# Fitting a helical minibinder to a MalT-like TPR domain

A tryptophan presents its broad indole ring near the middle of this binding site, amid helices carrying both oily and charged side chains. The target is a MalT-like TPR region domain-containing protein from fabids, and the binder is a 63-residue miniprotein with two helices.

Target sequence: MICFCYRMALEKDPGYIRALIVMGQARLQEGLCAEATDHLERAISNLILTGHPTAEDVDHLILASQWAGVAYIRQGKNAEGIMHLERITSLEEPEDPNSKAHYFDGLLLLASALSKEDRNAEAVKYLRLVVAYDPSRKEFLDQCL

Starting binder: MNKELQKKASIIIKAFLEVVARGLPSEEDQKKEDELFSLFKEISRLLIPEFIRVYFLEEKRNQ

Predicted complex (target, then binder):
């Protein structure tokens, strides 16, 4: 349903950020990781060129970076996944509650990838921030200590 | 999936794209598209943590 709507949108406007993000996630769910990363990296490239990003641009960048991270991790390309997820750490923490939740989900995913790469000290740094925001995530921090 | 629901979503997106091309979106068109993207964000909030849990559990199982 959602991906059908955004597929139509992307055919009309190939640079439509929301459509690139939604279709990137949809391609990933279909197991088409290369197509997923293509869509998501196009969205990210367009967003990075924005000199004064709006809150919506930041929200889109968080979402695109999260899904690009997942797409690379599923391919076993942890270094590429970490690169995308680290971008989230350079963004200001959003004020909007929904965007803030996605921001911390991104940090959790980043920490998980760092831990798998034996970079636990870095992972713990981000996990402490995640647990401060959402104490129900404490299990993830405990596994790295 | 209900084909009537899919048809409604398609109509909303097509209308929004035409308005974007003209540069004068109606409040209703923008609201419908915002609702669709909000649903996508809700789905992401469910999927990402579950992926992370499986990702960690798979690592422990392989130890």
């Amino acid at each position: 349903m959602i991906c059908f709507c955004y597929r139509m949108a992307l055919e009309k406007d190939p640079g439509y950020i929301r459509a690139l993000i939604v279709m990137g996630q949809a391609r990933l769910q279909e197991g088409l990781c290369a197509e997923a990363t293509d869509h998501l990296e196009r969205a990210i490239s367009n967003l990075i060129l924005t000199g004064h990003p709006t809150a919506e641009d930041v929200d889109h960048l968080i979402l695109a970076s999260q899904w690009a991270g997942v797409a690379y991790i599923r391919q076993g390309k942890n270094a590429e996944g970490i690169m995308h997820l680290e971008r989230i750490t350079s963004l200001e923490e959003p004020e909007d509650p929904n965007s803030k939740a996605h921001y911390f989900d991104g940090l959790l995913l980043l920490a998980s990838a760092l831990s798998k790469e034996d970079r636990n000290a870095e992972a713990v740094k981000y996990l402490r921030l995640v647990v401060a925001y959402d104490p129900s995530r404490k299990e993830f921090l405990d596994q790295c200590l | 999936m209900n084909k009537e629901l899919q048809k409604k979503a398609s109509i909303i997106i097509k209308a929004f794209l035409e308005v974007v091309a003209r540069g004068l979106p109606s409040e209703e068109d923008q609201k419908k598209e915002d609702e669709l993207f909000s649903l996508f964000k809700e789905i992401s909030r469910l999927l990402i943590p579950e992926f992370i849990r499986v990702y960690f559990l798979e690592e422990k199982r392989n130890q």

All structures and binding changes here are computed by a predictive model, not measured. Each step makes a few swaps in the working design, the best so far, and is judged against it. Swapped residues belong to the binder, and the partners they touch belong to the target.

## Step 1: K14A+F40L+L47F

In the second helix, F40 rests against target I21, V22 and Q25, and L47 against the tryptophan, W67. K14, in the first helix, has no regular partner. As long as these swaps are included, the binder is predicted to underperform the working design.

F47 adds contact with V70, but L40 trades I21 and Q25 for I2, and binder S44 loses its hydrogen bond to W67. Leucine may fill the phenyl ring's space poorly. The swaps are dropped.

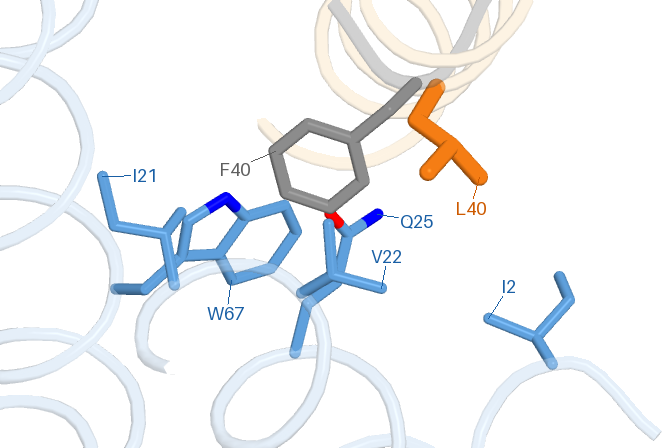
F40L near target I21, V22 and Q25, with the old side chain gray, the new one orange and target residues blue. Only one of the repeated predictions is pictured each time, with dashes for its possible hydrogen bonds; the text follows the consensus of the predictions, so the two can differ.

## Step 2: I13L+I48V+F51K

I13 touches target C5, I48 touches W67, and F51 lies across V70, I73, R74 and L109. For this variant, predicted binding strength shrinks sharply.

The model cannot place the binder reliably. Putting lysine on a largely hydrophobic patch beside an arginine is a plausible cause, though its effect is not isolated.

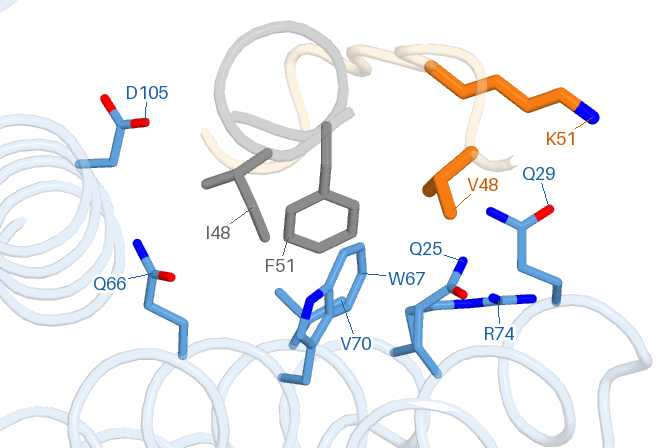
F51K and I48V, laid onto the earlier pose, near target W67, V70 and R74.

## Step 3: L5Q+E33Q

L5 has no lasting target contact, while E33 hydrogen-bonds to Y6 and Y16 and forms a salt bridge with R18. The pair appears highly detrimental to predicted binding.

Again no dependable pose emerges. Glutamine lacks the charge that pairs with R18, and replacing L5 could also disturb the binder's fold.

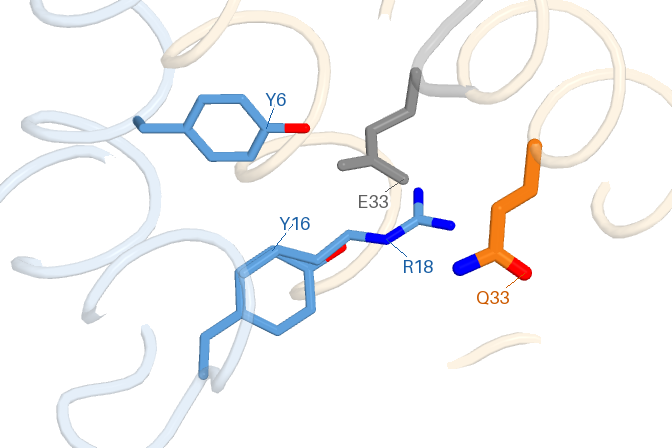
E33Q, laid onto the earlier pose, near target Y6, Y16 and R18.

## Step 4: F16M+F37W+F51W

F16 lacks a regular partner. F37 sits among target Y6, R18, V22, H60 and L63, and F51 covers the patch around V70. Think of this set as a large upgrade to predicted binding.

The pose shifts. W37 exchanges Y6 for I21, W51 keeps the same partners, and M16 reaches V22. Binder I13 now meets V22 and A26, while E33 gives up its hydrogen bonds to the tyrosines. Larger rings and a flexible methionine may fill the surface better, but the credit is shared. This becomes the working design.

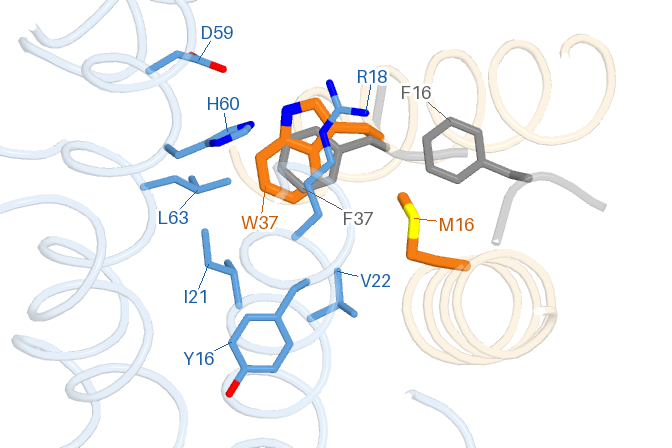
F37W and F16M near target R18, I21, V22, H60 and L63.

## Step 5: S10Q+I13G

In the first helix, S10 hydrogen-bonds to target Q29, and I13 leans on V22 and A26. The swaps render the binder far less potent at binding in the model.

The binder moves, with Q10 meeting M1, G13 grazing C5, and binder L17 leaving A19 and V22. Glycine removes a hydrophobic side chain and favors helices poorly, which probably loosens this part of the interface.

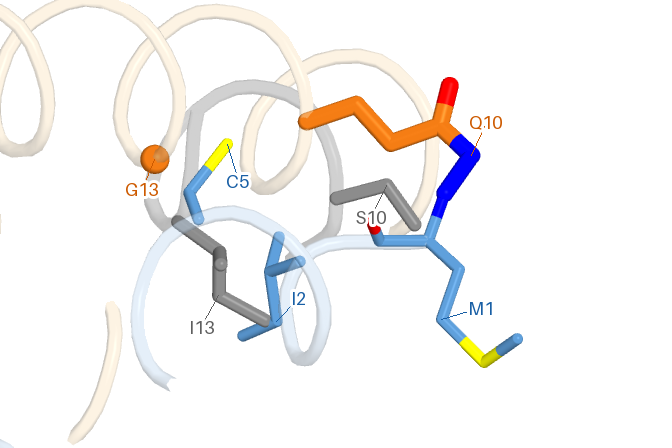
I13G and S10Q near target M1, I2 and C5, with the old binder laid onto the new pose.

## Step 6: P25E+Y55N

P25, in the connecting loop, brushes target R7. Y55 contacts I73, S112 and K116, with a backbone hydrogen bond to the last. With both swaps included, the binder is expected to outbind the working design.

Neither new residue holds a target contact, although binder I13 gains Q25 and F56 gains a backbone hydrogen bond to Q143. Removing the tyrosine may let the helix settle differently, but the contacts give no clear explanation. Both swaps are carried forward.

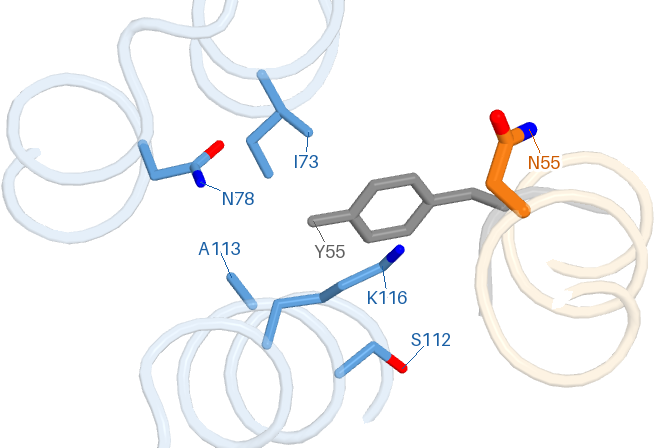
Y55N near target I73, S112 and K116.

## Step 7: M16I+D34S+I52L

M16 touches target V22, D34 pairs with R18 while lying near the like-charged E56, and I52 nestles against L108, L109 and F140. Predicted binding falls steeply for this variant.

Its placement is too uncertain to read contacts. Serine cannot form the salt bridge, but either change in hydrophobic shape could also matter.

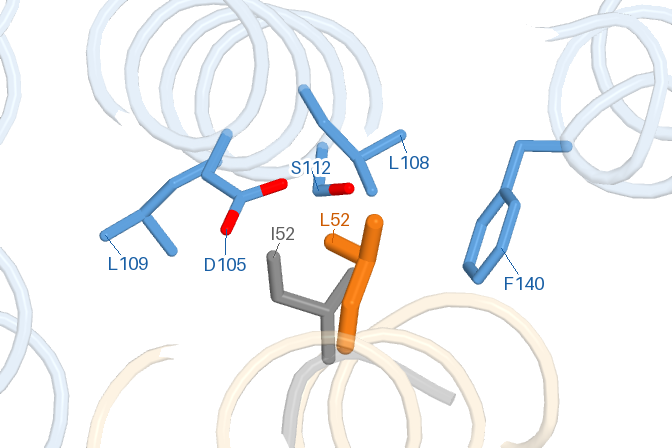
I52L, laid onto the earlier pose, near target L108, L109 and F140.

## Step 8: I13R+F40Y+F56Y

I13 contacts target V22, Q25 and A26, and F40 contacts I21, V22, Q25 and L63. F56 lies among S112, S115, F140 and Q143. The combination appears strongly detrimental to modelled binding.

R13 hydrogen-bonds to Q25 and Q29, and Y40 to Q25. However, Y40 leaves I21 and L63, and Y56 abandons F140 and Q143, moving toward A113 and K116. The new polar bonds seemingly fail to repay the lost packing.

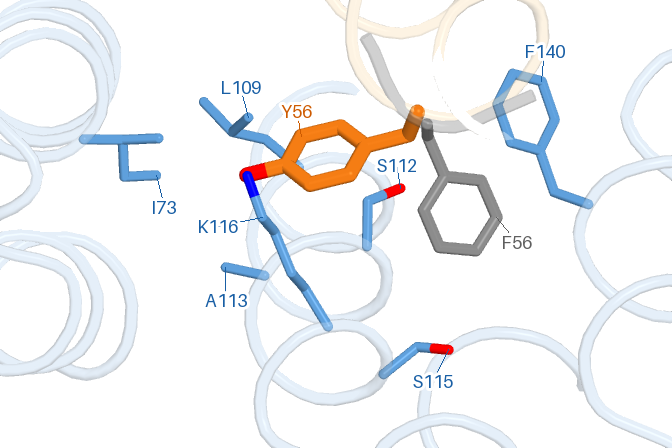
F56Y near target S112, A113, K116 and F140.

## Step 9: R22E+E42D

Neither binder R22 nor E42 engages the target consistently. Think of this pair as a major downgrade to predicted binding.

The model finds no convincing arrangement, and direct contacts do not explain why. The charge reversal, or aspartate's weaker preference for helices, may unsettle the binder itself.

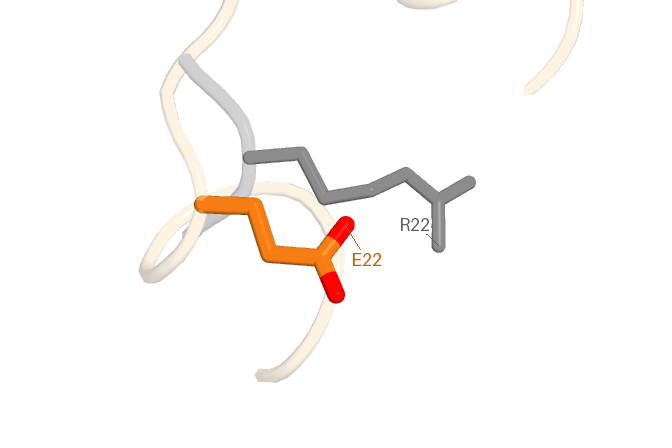
R22E laid onto the earlier pose, with no target residue close enough to draw.

## Step 10: M16I+I52L

These swaps return without D34S, at the contacts with target V22 and with L108, L109 and F140. They render the binder much less potent in the prediction.

Both residues keep their partners, but the pose shifts and binder S44 loses its hydrogen bond to W67. D34S is therefore not required for a large loss. Altered side-chain branching may change how the helices sit.

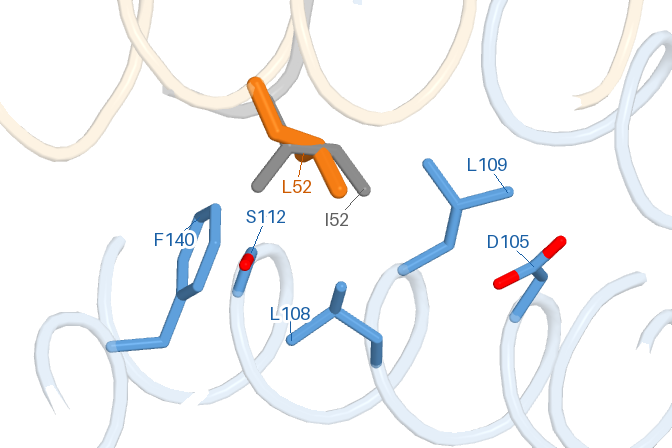
I52L near target L108, L109 and F140.

## Step 11: M16I+P49D

M16 touches target V22, and P49, within the second helix, rests against the loop residue R137. With these swaps, the binder is predicted to track the working design closely.

I16 still meets V22, and D49 forms a salt bridge with R137. That attraction may offset a cost of M16I, although neither swap is tested alone. The working design stands.

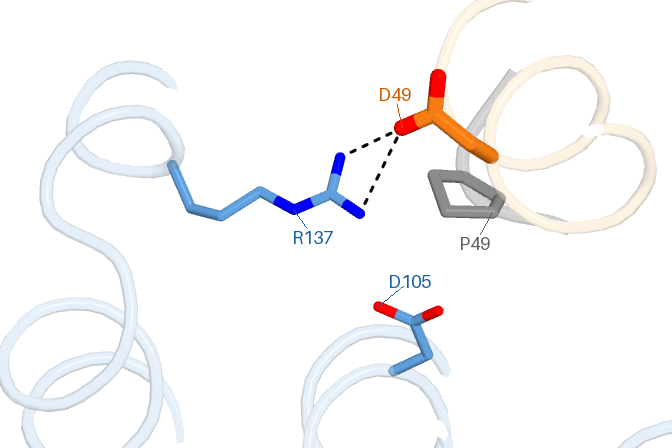
P49D near target D105 and R137.

## Step 12: S10A+F40Y+K60R

S10 hydrogen-bonds to target Q29, F40 occupies the patch around V22, and K60 touches Q143. For this variant, predicted binding strength persists at about the same level.

A10 loses its bond, while Y40 hydrogen-bonds to Q25 and W67, and R60 to S115. Gains and losses may balance, and the swaps are not kept. Since F40Y is tolerated here, suspicion in step 8 shifts toward I13R and F56Y.

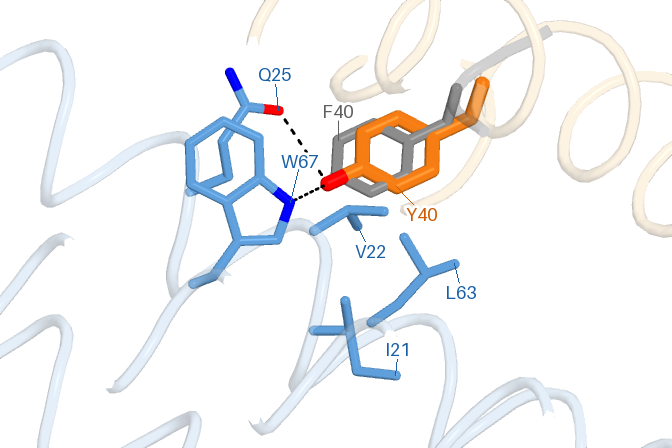
F40Y near target V22, Q25 and W67.

## Step 13: F56Y+L57I+E59K

Near the binder's C-terminus, F56 and L57 both contact target F140 and Q143, with L57 also reaching E139. E59 has no regular partner. The trio appears very harmful to predicted binding.

Y56 retains F140 and Q143 this time, but I57 disengages and K59 only skims S115, K116 and D118. Both F56Y variants fare badly, hinting that the hydroxyl fits poorly, although the lost leucine contacts may contribute.

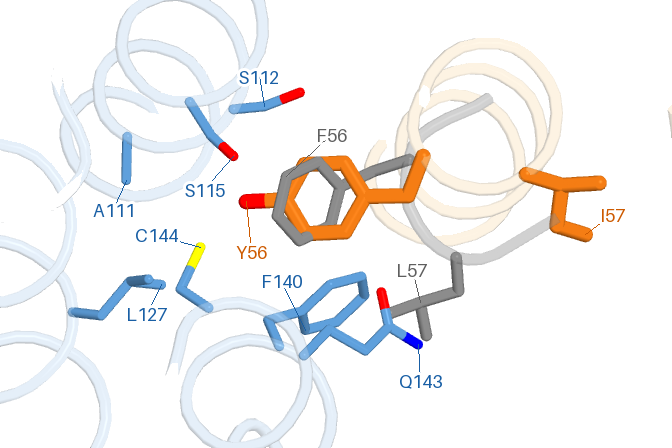
F56Y and L57I near target S112, F140 and Q143.

## Step 14: Q6T+L24Q+S44W

Q6 touches target Q29, the loop residue L24 grazes G15, and S44 hydrogen-bonds to W67. Think of these swaps as a downgrade to computed binding.

T6 and Q24 hold no contacts. W44 lies against W67 and V70 and hydrogen-bonds to Q66, but binder S10, L17 and F40 each lose a partner. The bulky ring may displace its surroundings.

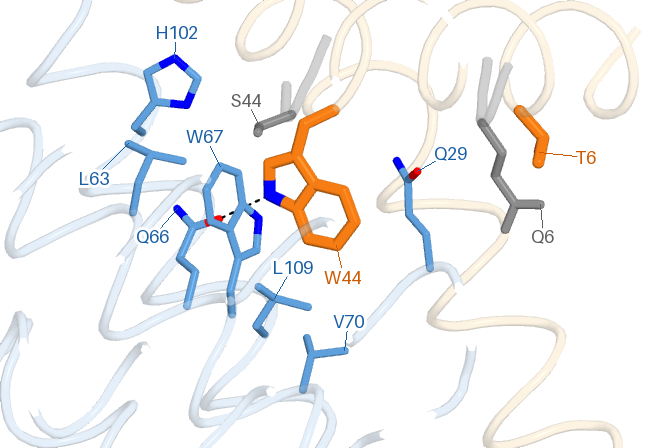
S44W and Q6T with target Q29, Q66, W67 and V70.

## Step 15: M16I+E42D

M16 contacts target V22, while E42 has no lasting partner. The pair renders the binder far less potent by prediction.

I16 keeps V22 and D42 brushes N98, while binder S44 loses its bond to W67 and R53 leaves F140. Both swaps have appeared in earlier large losses, so either could be responsible, perhaps by altering helix geometry.

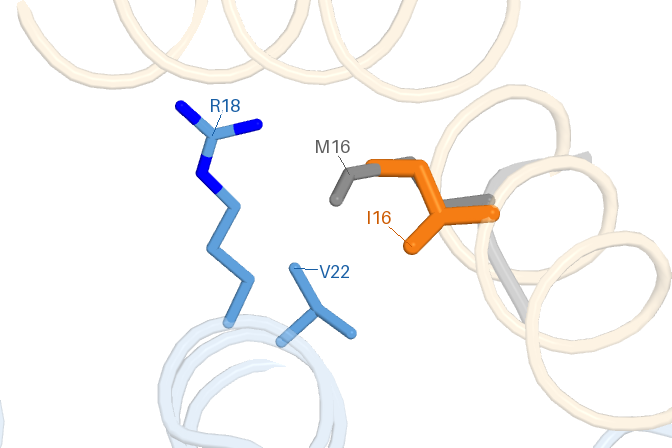
M16I near target R18 and V22.

## Step 16: P49D+I52L

P49 lies against target R137, and I52 against L108, L109 and F140. With both swaps included, predicted binding stays level with the working design.

D49 again pairs with R137, and L52 keeps the same neighbors. M16I and I52L do badly together, yet each is tolerated alongside P49D. Aspartate may compensate for either, or the two may be especially costly in combination. The working design is retained.

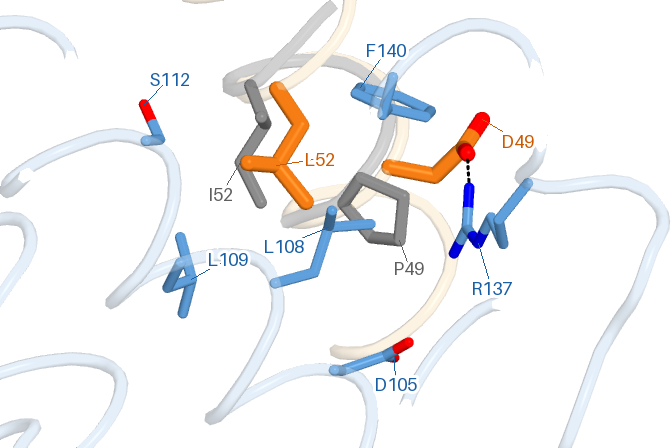
I52L and P49D near target L108, L109, R137 and F140.

## Step 17: K41R+E59I

K41 forms a salt bridge with target D59 and a backbone hydrogen bond with H102. Binder E59 makes no persistent contact. For this variant, expected binding strength shrinks.

R41 preserves both interactions and adds packing against N98 and H102, while I59 finds no partner. These contacts do not account for the decline, though an exposed isoleucine might be unfavorable.

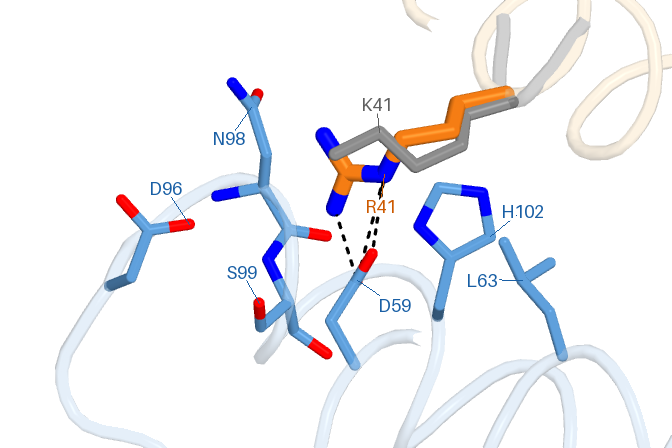
K41R near target D59, N98 and H102.

## Step 18: W37F+R45H+F56V

W37 sits among target R18, I21, V22, H60 and L63. R45 forms a salt bridge with D105, and F56 lies against F140 and its neighbors. The set appears severely detrimental to predicted binding.

The binder relocates, putting F37 at A9 and Y16, H45 at R18, and V56 at W67 and L109. Shrinking two aromatic side chains while removing a salt bridge probably leaves too little to hold the helix in register.

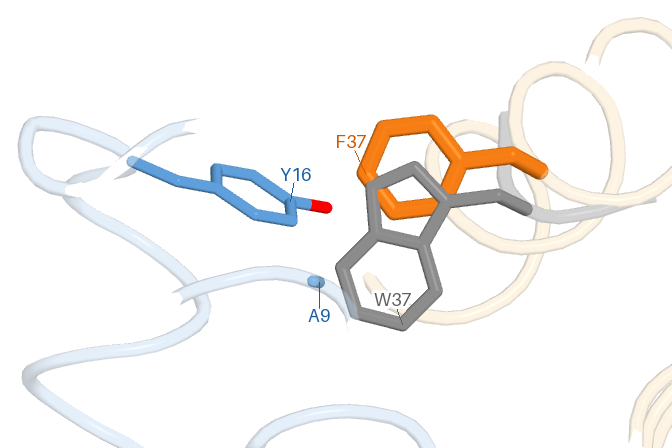
W37F near target A9 and Y16, with the old binder laid onto the new pose.

## Step 19: D34K+I52L+N55D

D34 pairs with target R18, I52 contacts L108, L109 and F140, and N55 has no regular partner. Think of this combination as a large downgrade to predicted binding.

L52 keeps its neighbors and D55 just reaches K116, but K34 places a positive charge beside R18. Repulsion in place of attraction is a likely cause, with a possible contribution from I52L.

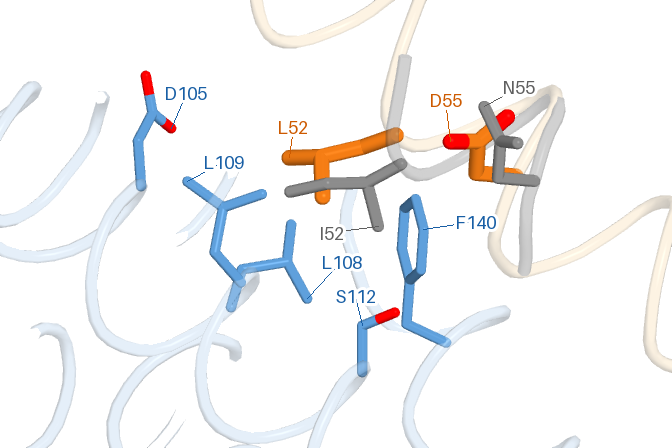
I52L and N55D, with target L108, L109 and F140 drawn.

## The resulting design

The best design is that of step 6, carrying F16M+P25E+F37W+F51W+Y55N. Its interface is modelled with confidence, and its predicted binding is far better than that of the start.

Final binder: MNKELQKKASIIIKAMLEVVARGLESEEDQKKEDELWSLFKEISRLLIPEWIRVNFLEEKRNQ

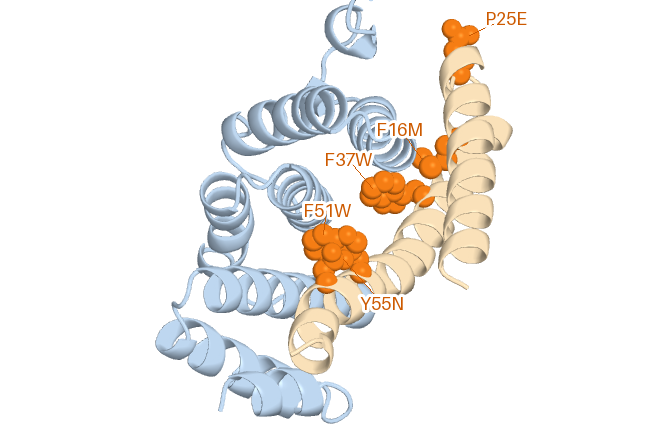
The whole final complex, with the target pale blue, the binder pale orange and side chains that differ from the start as orange spheres.

## What this target wants

The predictions favor a long helix with large hydrophobic anchors: binder W37 between target I21, V22 and L63, W51 over V70, I73 and L109, and F56 beside F140. Binder F40, I52 and L57 extend this surface, while a small S44, with L47 and I48, accommodates target W67. From the first helix, hydrophobic I13, M16 and L17 gather around target V22.

The favored charges complement the site, with acids at binder 33 and 34 for target R18, and bases at 41, 45 and 53 for target D59, D105 and E139. Aspartate at binder 49 can pair with R137, though it brings no net predicted gain in the combinations tried. Position 55 needs no large ring.

Because the swaps come in groups, the warnings are provisional. The predictions disfavor variants that shrink the aromatic anchors, put lysine at 51 or tyrosine at 56, remove the acids facing R18, add bulk at 44, or place glycine or arginine at 13. Even conservative swaps such as M16I, I52L and E42D deserve caution, since an unchanged set of neighbors does not guarantee unchanged predicted binding.